Scientist: The target is a dienelactone hydrolase domain-containing protein from Rotaria: MSGPGPCCVDPGAKQSHTVQGTEETIGGLKTYKTGEGKSAIVIFTDIFGYSFINTRKIADTFAQSTGTTVLVPDLFEGDSLDPNIPRAELLEKLPTWLPKHPVDKACLAIDKYISTIKGHYDSIQVNINIVVYLYK

The starting binder is a nanobody: EVQLVESGGGLVQAGGSLRLSCAASGFTVSDYFMTWYRQAPGKEREWVAAIFADGSAIYADSVKGRFTISRDNSKNTVYLQMNSLKPEDTAVYYCNVVLKTGGRRLKPYWGQGTQVTVSS

Here is the predicted structure of the unmutated complex.
């Protein structure tokens, strides 16, 4: 699914989706929160992801199907890239984007976030889909 | 065990060239986004160049046109060819990969680094 490079999926057809969750600040990050449950799934999105409607639709679906709370933090603090730009433009933007989002800072932010929510949920499952740092 | 070992650093005159190597084990370099960083004394670590699994490469503006990232998949090794070196390129150079451990956690791996010193 979505991301930069050959593994990145072209964003799907634009679909209207009425989001079922809310936004709040958790661990210092804006977070889309959906569902109710004693267990949490935390989704750290690719570089396109926090605001992209398909991510929130996926989060709503996970919450409904699993009976969990799903949290989608804005790891990149409003500086996510537009999933609709051509790959050539993405490759031109990444040299400016990467220095602002060094991988060590992303890893620390993830660890801080998990530590902040630990103890508020019976269990926490973490899904990490940060394509630029991980794969392809 | 995931391991990255940088080599090829040294002392070189301005205008000279060096080729750095990053030998990897525990994963296949051609499957991942592989990155070179550098860190001068007293400064934050700075992104330099990266190569995607498909072979596309991107570069920081300060090195574009002078540095080339590449890899040899048969040796599981990533390279940084550095040409037209300048004193401001002096730093410890690190290669980096980020893997999911157990599919659940993001873990960056770094080598120990190789020193590049460019004299004027």
């Amino acid at each position: 699914m979505s991301g930069p490079g050959p593994c990145c999926v072209d964003p799907g057809a634009k679909q209207s989706h009425t989001v079922q969750g809310t936004e709040e600040t958790i661990g210092g990050l804006k977070t889309y929160k959906t569902g109710e449950g004693k267990s949490a799934i935390v989704i750290f999105t690719d570089i396109f992801g926090y605001s992209f409607i398909n991510t929130r639709k996926i989060a709503d679906t996970f919450a409904q199907s699993t009976g969990t709370t799903v949290l989608v933090p804005d790891l990149f603090e409003g500086d996510s890239l537009d999933p609709n730009i051509p790959r050539a433009e993405l490759l031109e933007k990444l040299p400016t984007w990467l220095p602002k989002h060094p991988v060590d800072k992303a890893c620390l932010a993830i660890d801080k976030y998990i530590s902040t929510i630990k103890g508020h949920y019976d269990s926490i499952q973490v899904n990490i889909n940060i394509v630029v740092y991980l794969y392809k | 065990e995931v391991q990255l070992v940088e080599s090829g650093g040294g002392l070189v005159q301005a205008g000279g060239s060096l080729r750095l190597s990053c030998a990897a084990s525990g994963f296949t370099v051609s499957d991942y986004f592989m990155t070179w960083y550098r860190q001068a004394p007293g400064k934050e670590r700075e992104w330099v160049a990266a190569i995607f699994a498909d072979g596309s490469a991107i570069y920081a503006d300060s090195v574009k046109g002078r540095f080339t990232i590449s890899r040899d998949n048969s040796k599981n090794t990533v390279y940084l060819q550095m040409n037209s070196l300048k004193p401001e390129d002096t730093a410890v150079y690190y290669c980096n990969v980020v893997l999911k451990t157990g599919g659940r956690r993001l873990k960056p791996y770094w080598g120990q680094g190789t020193q590049v010193t460019v004299s004027s």

Where do they meet?

Colleague: All structures and binding effects here are predictions, not measurements. The site is largely helical. The binder's CDR2 sets Phe52 and Ile58 against target Leu91 and Leu94, and pairs Asp54 with target Arg87. In CDR3, Leu106 lies against target Cys107, Ile110, Ile128 and Leu134. Framework Trp47 covers target Pro95, Leu98 and Pro99, while framework Trp110 hydrogen-bonds to target Asp104.

Scientist: Each step is compared with the parent sequence, the best design so far. What does I58L in CDR2 do?

Colleague: The modelled interaction gets much weaker. Ile58 rests on target Leu91 and Leu94, whereas the variant cannot be placed reliably. Leucine is just as large and also hydrophobic, so the side chain's branching may matter.

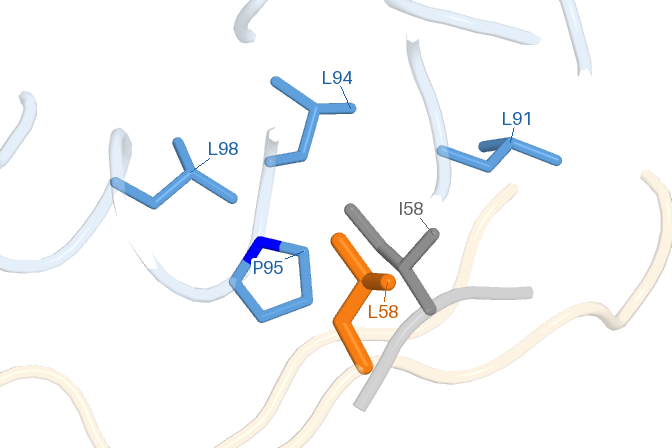
I58L is shown with the old side chain gray, the new one orange, and target Leu91, Leu94, Pro95 and Leu98 blue. Each close-up shows one of several predicted models, with close polar atoms joined by dashes; only those that persist from model to model count as bonds in the text.

Scientist: What about F33H/I58T/L99P, one substitution in each CDR?

Colleague: It is far inferior by the score. In the parent sequence, Phe33 meets target Val132, Ile58 meets the two leucines, and Leu99 grazes target Leu134. The new contacts are uncertain. Either added polarity or proline's backbone constraint could be responsible.

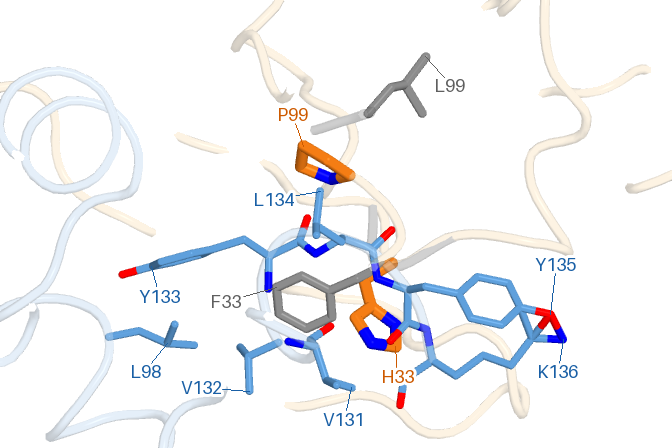
F33H and L99P are overlaid on the earlier pose, near target Leu98, Val132 and Leu134.

Scientist: And R104G/P108M in CDR3?

Colleague: That is predicted to impair binding. Arg104 lies against target Gln125 and Pro108 against target Cys107, and no dependable arrangement emerges without them. Adding glycine while removing proline may loosen the loop.

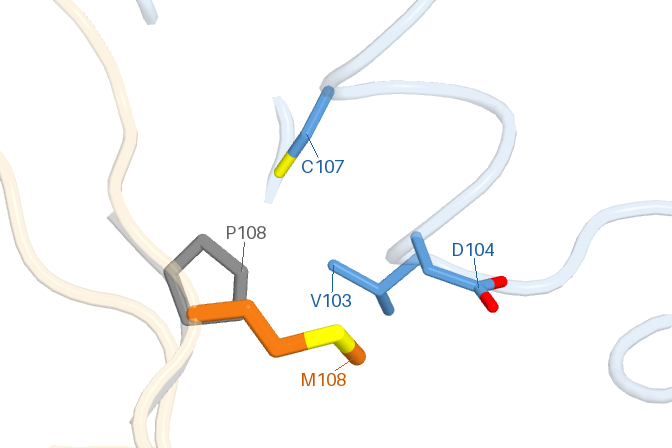
P108M appears beside target Val103, Asp104 and Cys107.

Scientist: How does R104E fare?

Colleague: The modelled interaction gets stronger, and this becomes the parent sequence. Arginine's contact with target Gln125 gives way to glutamate brushing the target's strand residues Val126 and Ile128. Such light contacts don't explain the gain, though the charge reversal may contribute.

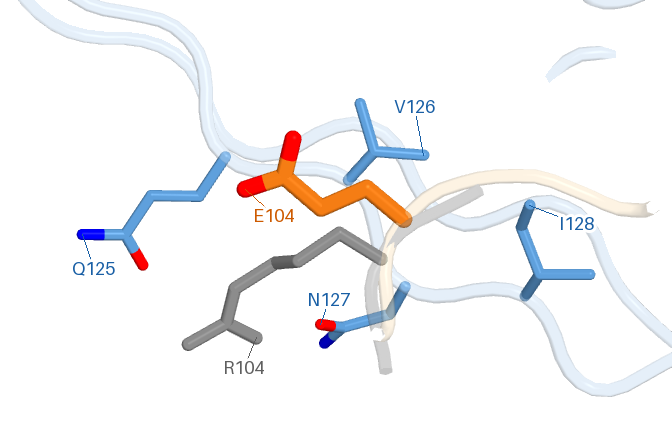
R104E is shown with target Gln125, Val126, Asn127 and Ile128.

Scientist: What happens with A53K/Y59P/L106W?

Colleague: Predicted binding is greatly impaired. CDR2's Ala53 and Tyr59 only skim target Lys136 and Pro95, respectively, while Leu106 nestles among target Cys107, Ile110, Ile128, Ile130 and Leu134. The variant has no trustworthy placement. Tryptophan may crowd that patch, but the lysine or proline could also be at fault.

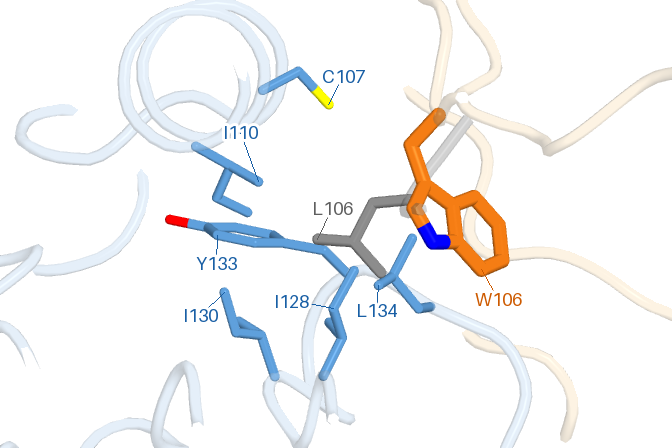
L106W appears among target Cys107, Ile110, Ile128, Ile130 and Leu134.

Scientist: And S56D in CDR2?

Colleague: It is about level by the score, so the parent sequence stays. Serine hardly reaches target Arg87 and Leu91; aspartate forms a salt bridge with the first and leans on the second. Binder Arg105 also gains contact with target Ile114. Perhaps the cost of stripping water from the charges offsets their attraction.

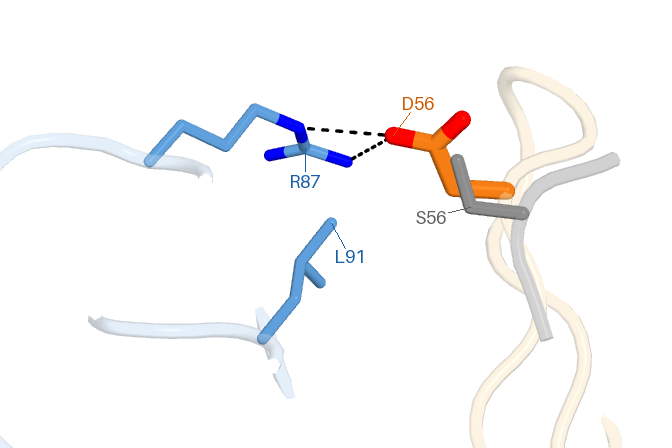
S56D is shown beside target Arg87 and Leu91.

Scientist: What does F52G/D54Y/L106F do?

Colleague: It makes the modelled interaction far weaker. It removes the ring lying on target Leu91 and Leu94 and the charge paired with target Arg87, while enlarging binder residue 106. No reliable new contacts emerge, and the three effects can't be separated.

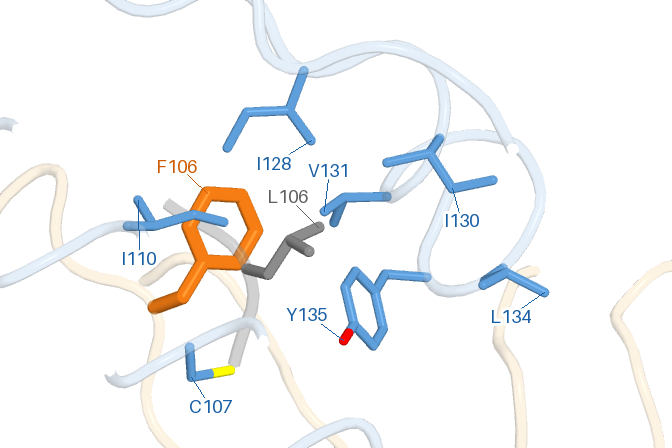
L106F appears with target Cys107, Ile110, Ile128, Ile130 and Leu134.

Scientist: How about F52W/P108L?

Colleague: That pair is far inferior by the score. Phe52's fit on the target leucines and Pro108's on target Cys107 give way to an uncertain pose. A bulkier ring, a freer CDR3, or both might explain it.

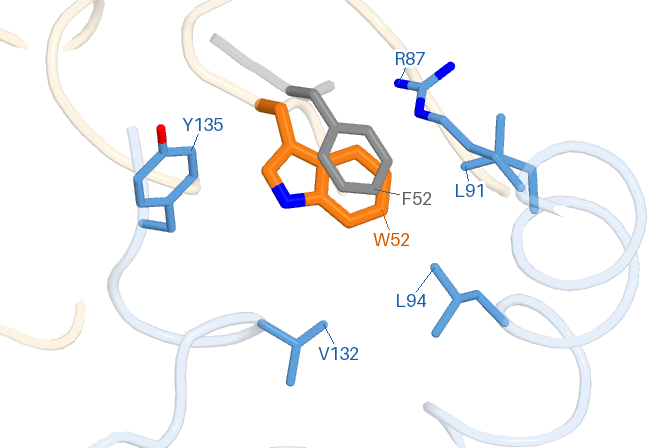
F52W is shown near target Arg87, Leu91, Leu94, Val132 and Tyr135.

Scientist: And F52Y alone?

Colleague: It is predicted to impair binding severely, with no convincing bound arrangement. Tyrosine adds only a hydroxyl to the ring that meets target Leu91 and Leu94, suggesting that this spot tolerates extra length or polarity poorly.

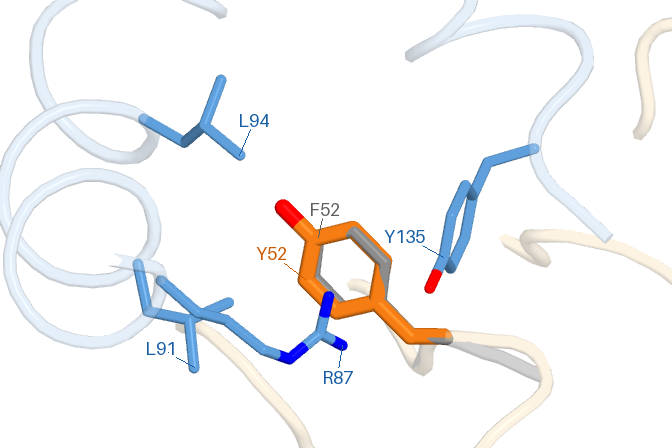
F52Y is overlaid on the earlier pose, with target Arg87, Leu91, Leu94 and Tyr135.

Scientist: What about N96H, at the base of CDR3?

Colleague: The modelled interaction is essentially unchanged, and the substitution isn't kept. A faint contact with target Val103 becomes a faint one with target Asp104, and binder Trp47 loses its packing against target Pro99. Position 96 seems peripheral.

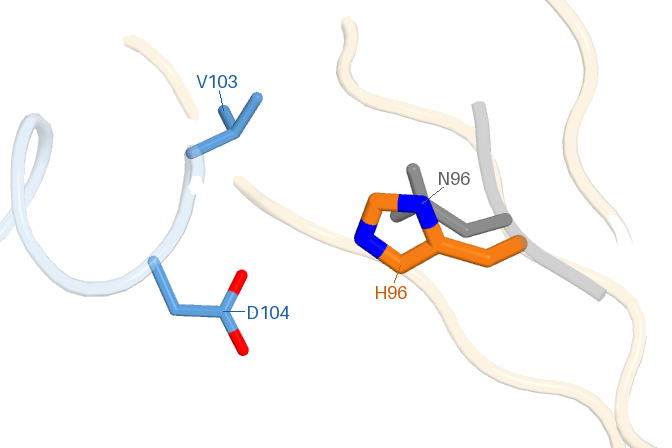
N96H appears beside target Val103 and Asp104.

Scientist: How does I58Q compare?

Colleague: The modelled interaction weakens sharply. Isoleucine sits against target Leu91, Leu94 and Pro95 in the parent sequence; glutamine's contacts can't be assigned with confidence. A polar amide probably suits that surface poorly, but since leucine also fares badly, shape seems to count too.

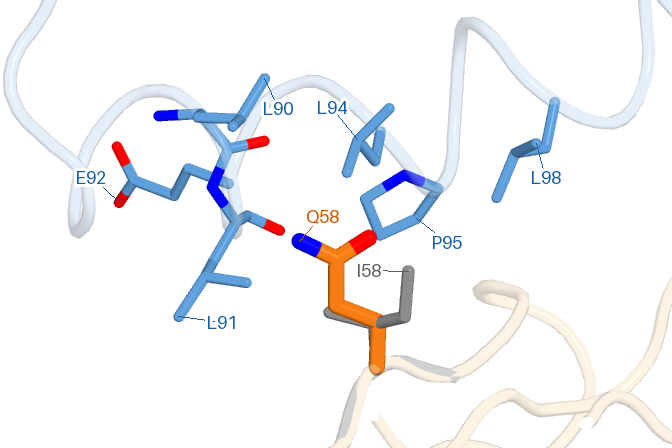
I58Q is overlaid on the earlier pose, near target Leu91, Leu94, Pro95 and Leu98.

Scientist: What comes of S56D/V98A/G103P?

Colleague: It is predicted to improve binding, and all three substitutions carry forward. Asp56 again pairs with target Arg87 and rests on target Leu91. In CDR3, Ala98 only brushes target Val103, Tyr133 and Leu134, where valine sat against the first two. Pro103 just reaches target Val126, whereas glycine had no lasting contact. Binder Arg105 gains target Asp111, and binder Leu106 loses target Ile128. Since S56D alone is neutral, the gain presumably needs at least one CDR3 change, perhaps through the loop's shape or stiffness.

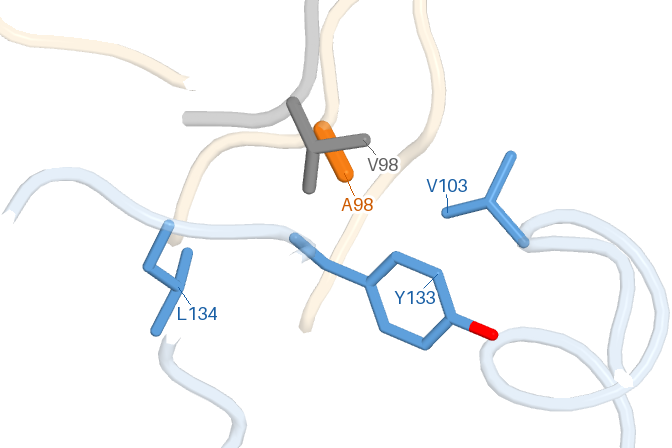
V98A is shown with target Val103, Tyr133 and Leu134.

Scientist: And Y32I/L106F?

Colleague: It is inferior by the score. CDR1's Tyr32 lies against target Leu134 and Tyr135, but isoleucine merely grazes Leu134. Phe106 keeps target Leu134 and trades the helix residues Cys107 and Ile110 for Ile128, Ile130 and Tyr133. Binder Ile58 gains target Pro95, while binder Arg105 loses target Asp111. Reduced contact at either CDR1 or that helix could account for the drop.

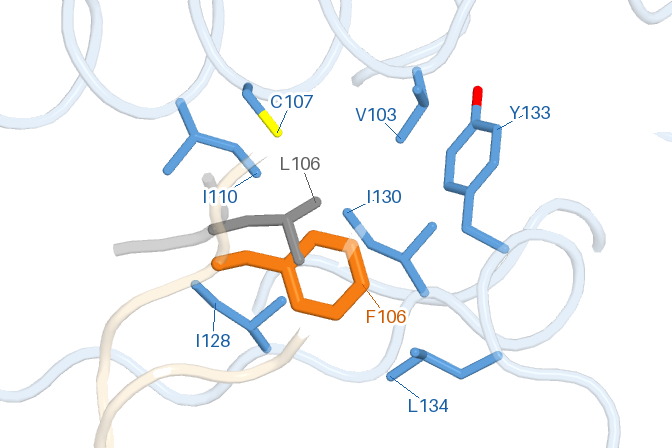
L106F appears among target Cys107, Ile110, Ile128, Ile130, Tyr133 and Leu134.

Scientist: What does A53P/G102S give?

Colleague: A stronger modelled interaction, so both join the parent sequence. Ala53 only skims target Lys136, whereas Pro53 settles against target Tyr135. CDR3 position 102 makes no persistent contact before or after. Proline often sits well on aromatic rings and may steady CDR2, but a contribution from serine can't be excluded.

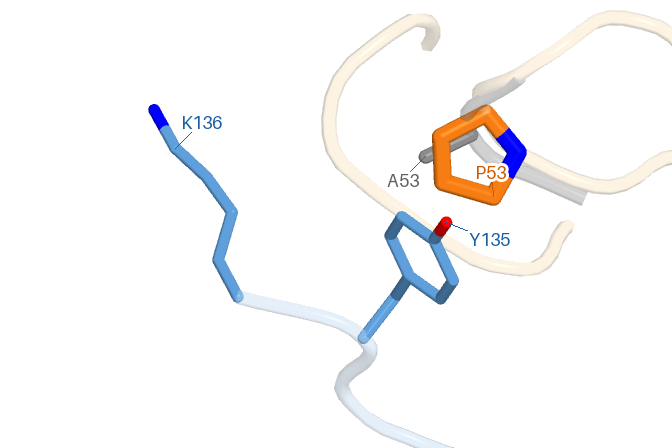
A53P is shown beside target Tyr135 and Lys136.

Scientist: How about F33I in CDR1?

Colleague: It is predicted to impair binding. Phenylalanine spans target Leu98 and Val132; isoleucine meets Val132 and Tyr133 instead, and binder Phe52 loses target Leu94. The ring may both reach the target helix and support its neighbour in CDR2.

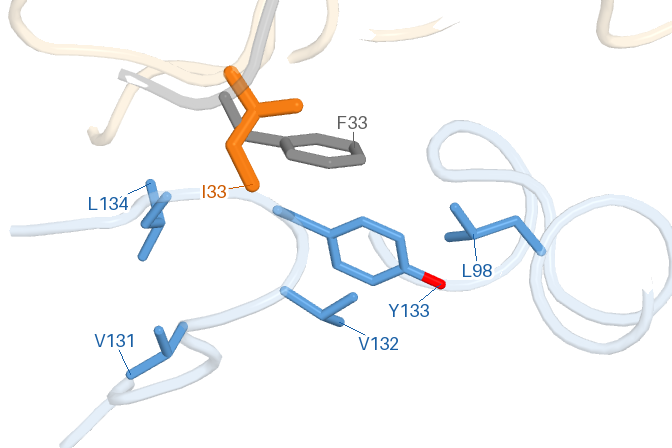
F33I appears with target Leu98, Val132 and Tyr133.

Scientist: And L99F in CDR3?

Colleague: The modelled interaction gets weaker. Leucine's slight touch on target Leu134 disappears, and phenylalanine finds no stable partner, although binder Trp47 gains target Pro99. These small changes don't readily explain the loss.

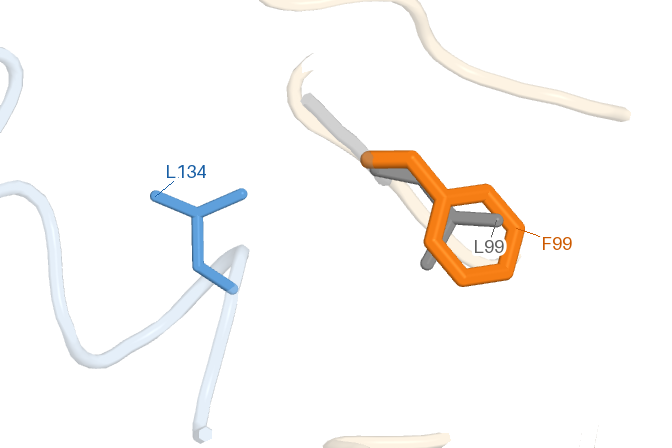
L99F is shown near target Leu134.

Scientist: Which design is best overall?

Colleague: The one carrying A53P/S56D/V98A/G102S/G103P/R104E: EVQLVESGGGLVQAGGSLRLSCAASGFTVSDYFMTWYRQAPGKEREWVAAIFPDGDAIYADSVKGRFTISRDNSKNTVYLQMNSLKPEDTAVYYCNVALKTSPERLKPYWGQGTQVTVSS

It is far superior to the start by the score, with moderate confidence in its predicted interface.

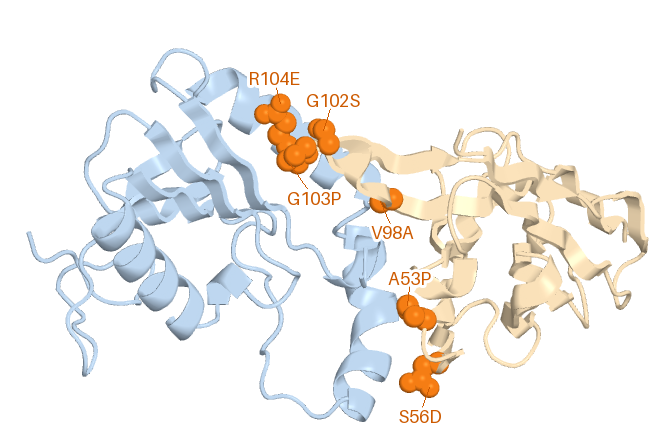
The whole final complex shows the target in pale blue, the binder in pale orange, and side chains that differ from the start as orange spheres.

Scientist: So what does this target want from a binder?

Colleague: The predictions favor closely fitted hydrophobic side chains: Phe52 and Ile58 on target Leu91 and Leu94, and Phe33 across target Leu98 and Val132. Leu106 seems suited to the patch around target Cys107 and Ile110, though it is never changed alone. Framework Trp47 and Trp110 also carry the interface but are never varied.

Around that core, the favored design has complementary charges: Asp54 and Asp56 at target Arg87, Asp31 at target Lys136, and Arg105 at target Asp111. An extra salt bridge alone need not help, however. Glutamate is preferred over arginine at binder position 104, while prolines at 53 and 103 and alanine at 98 are supported only in combinations.

The predictions argue against tyrosine at binder position 52, leucine or glutamine at 58, isoleucine at 33 and phenylalanine at 99, and less directly against aromatic rings at 106. Opposite the target's leucine pair, even conservative substitutions are expected to be costly.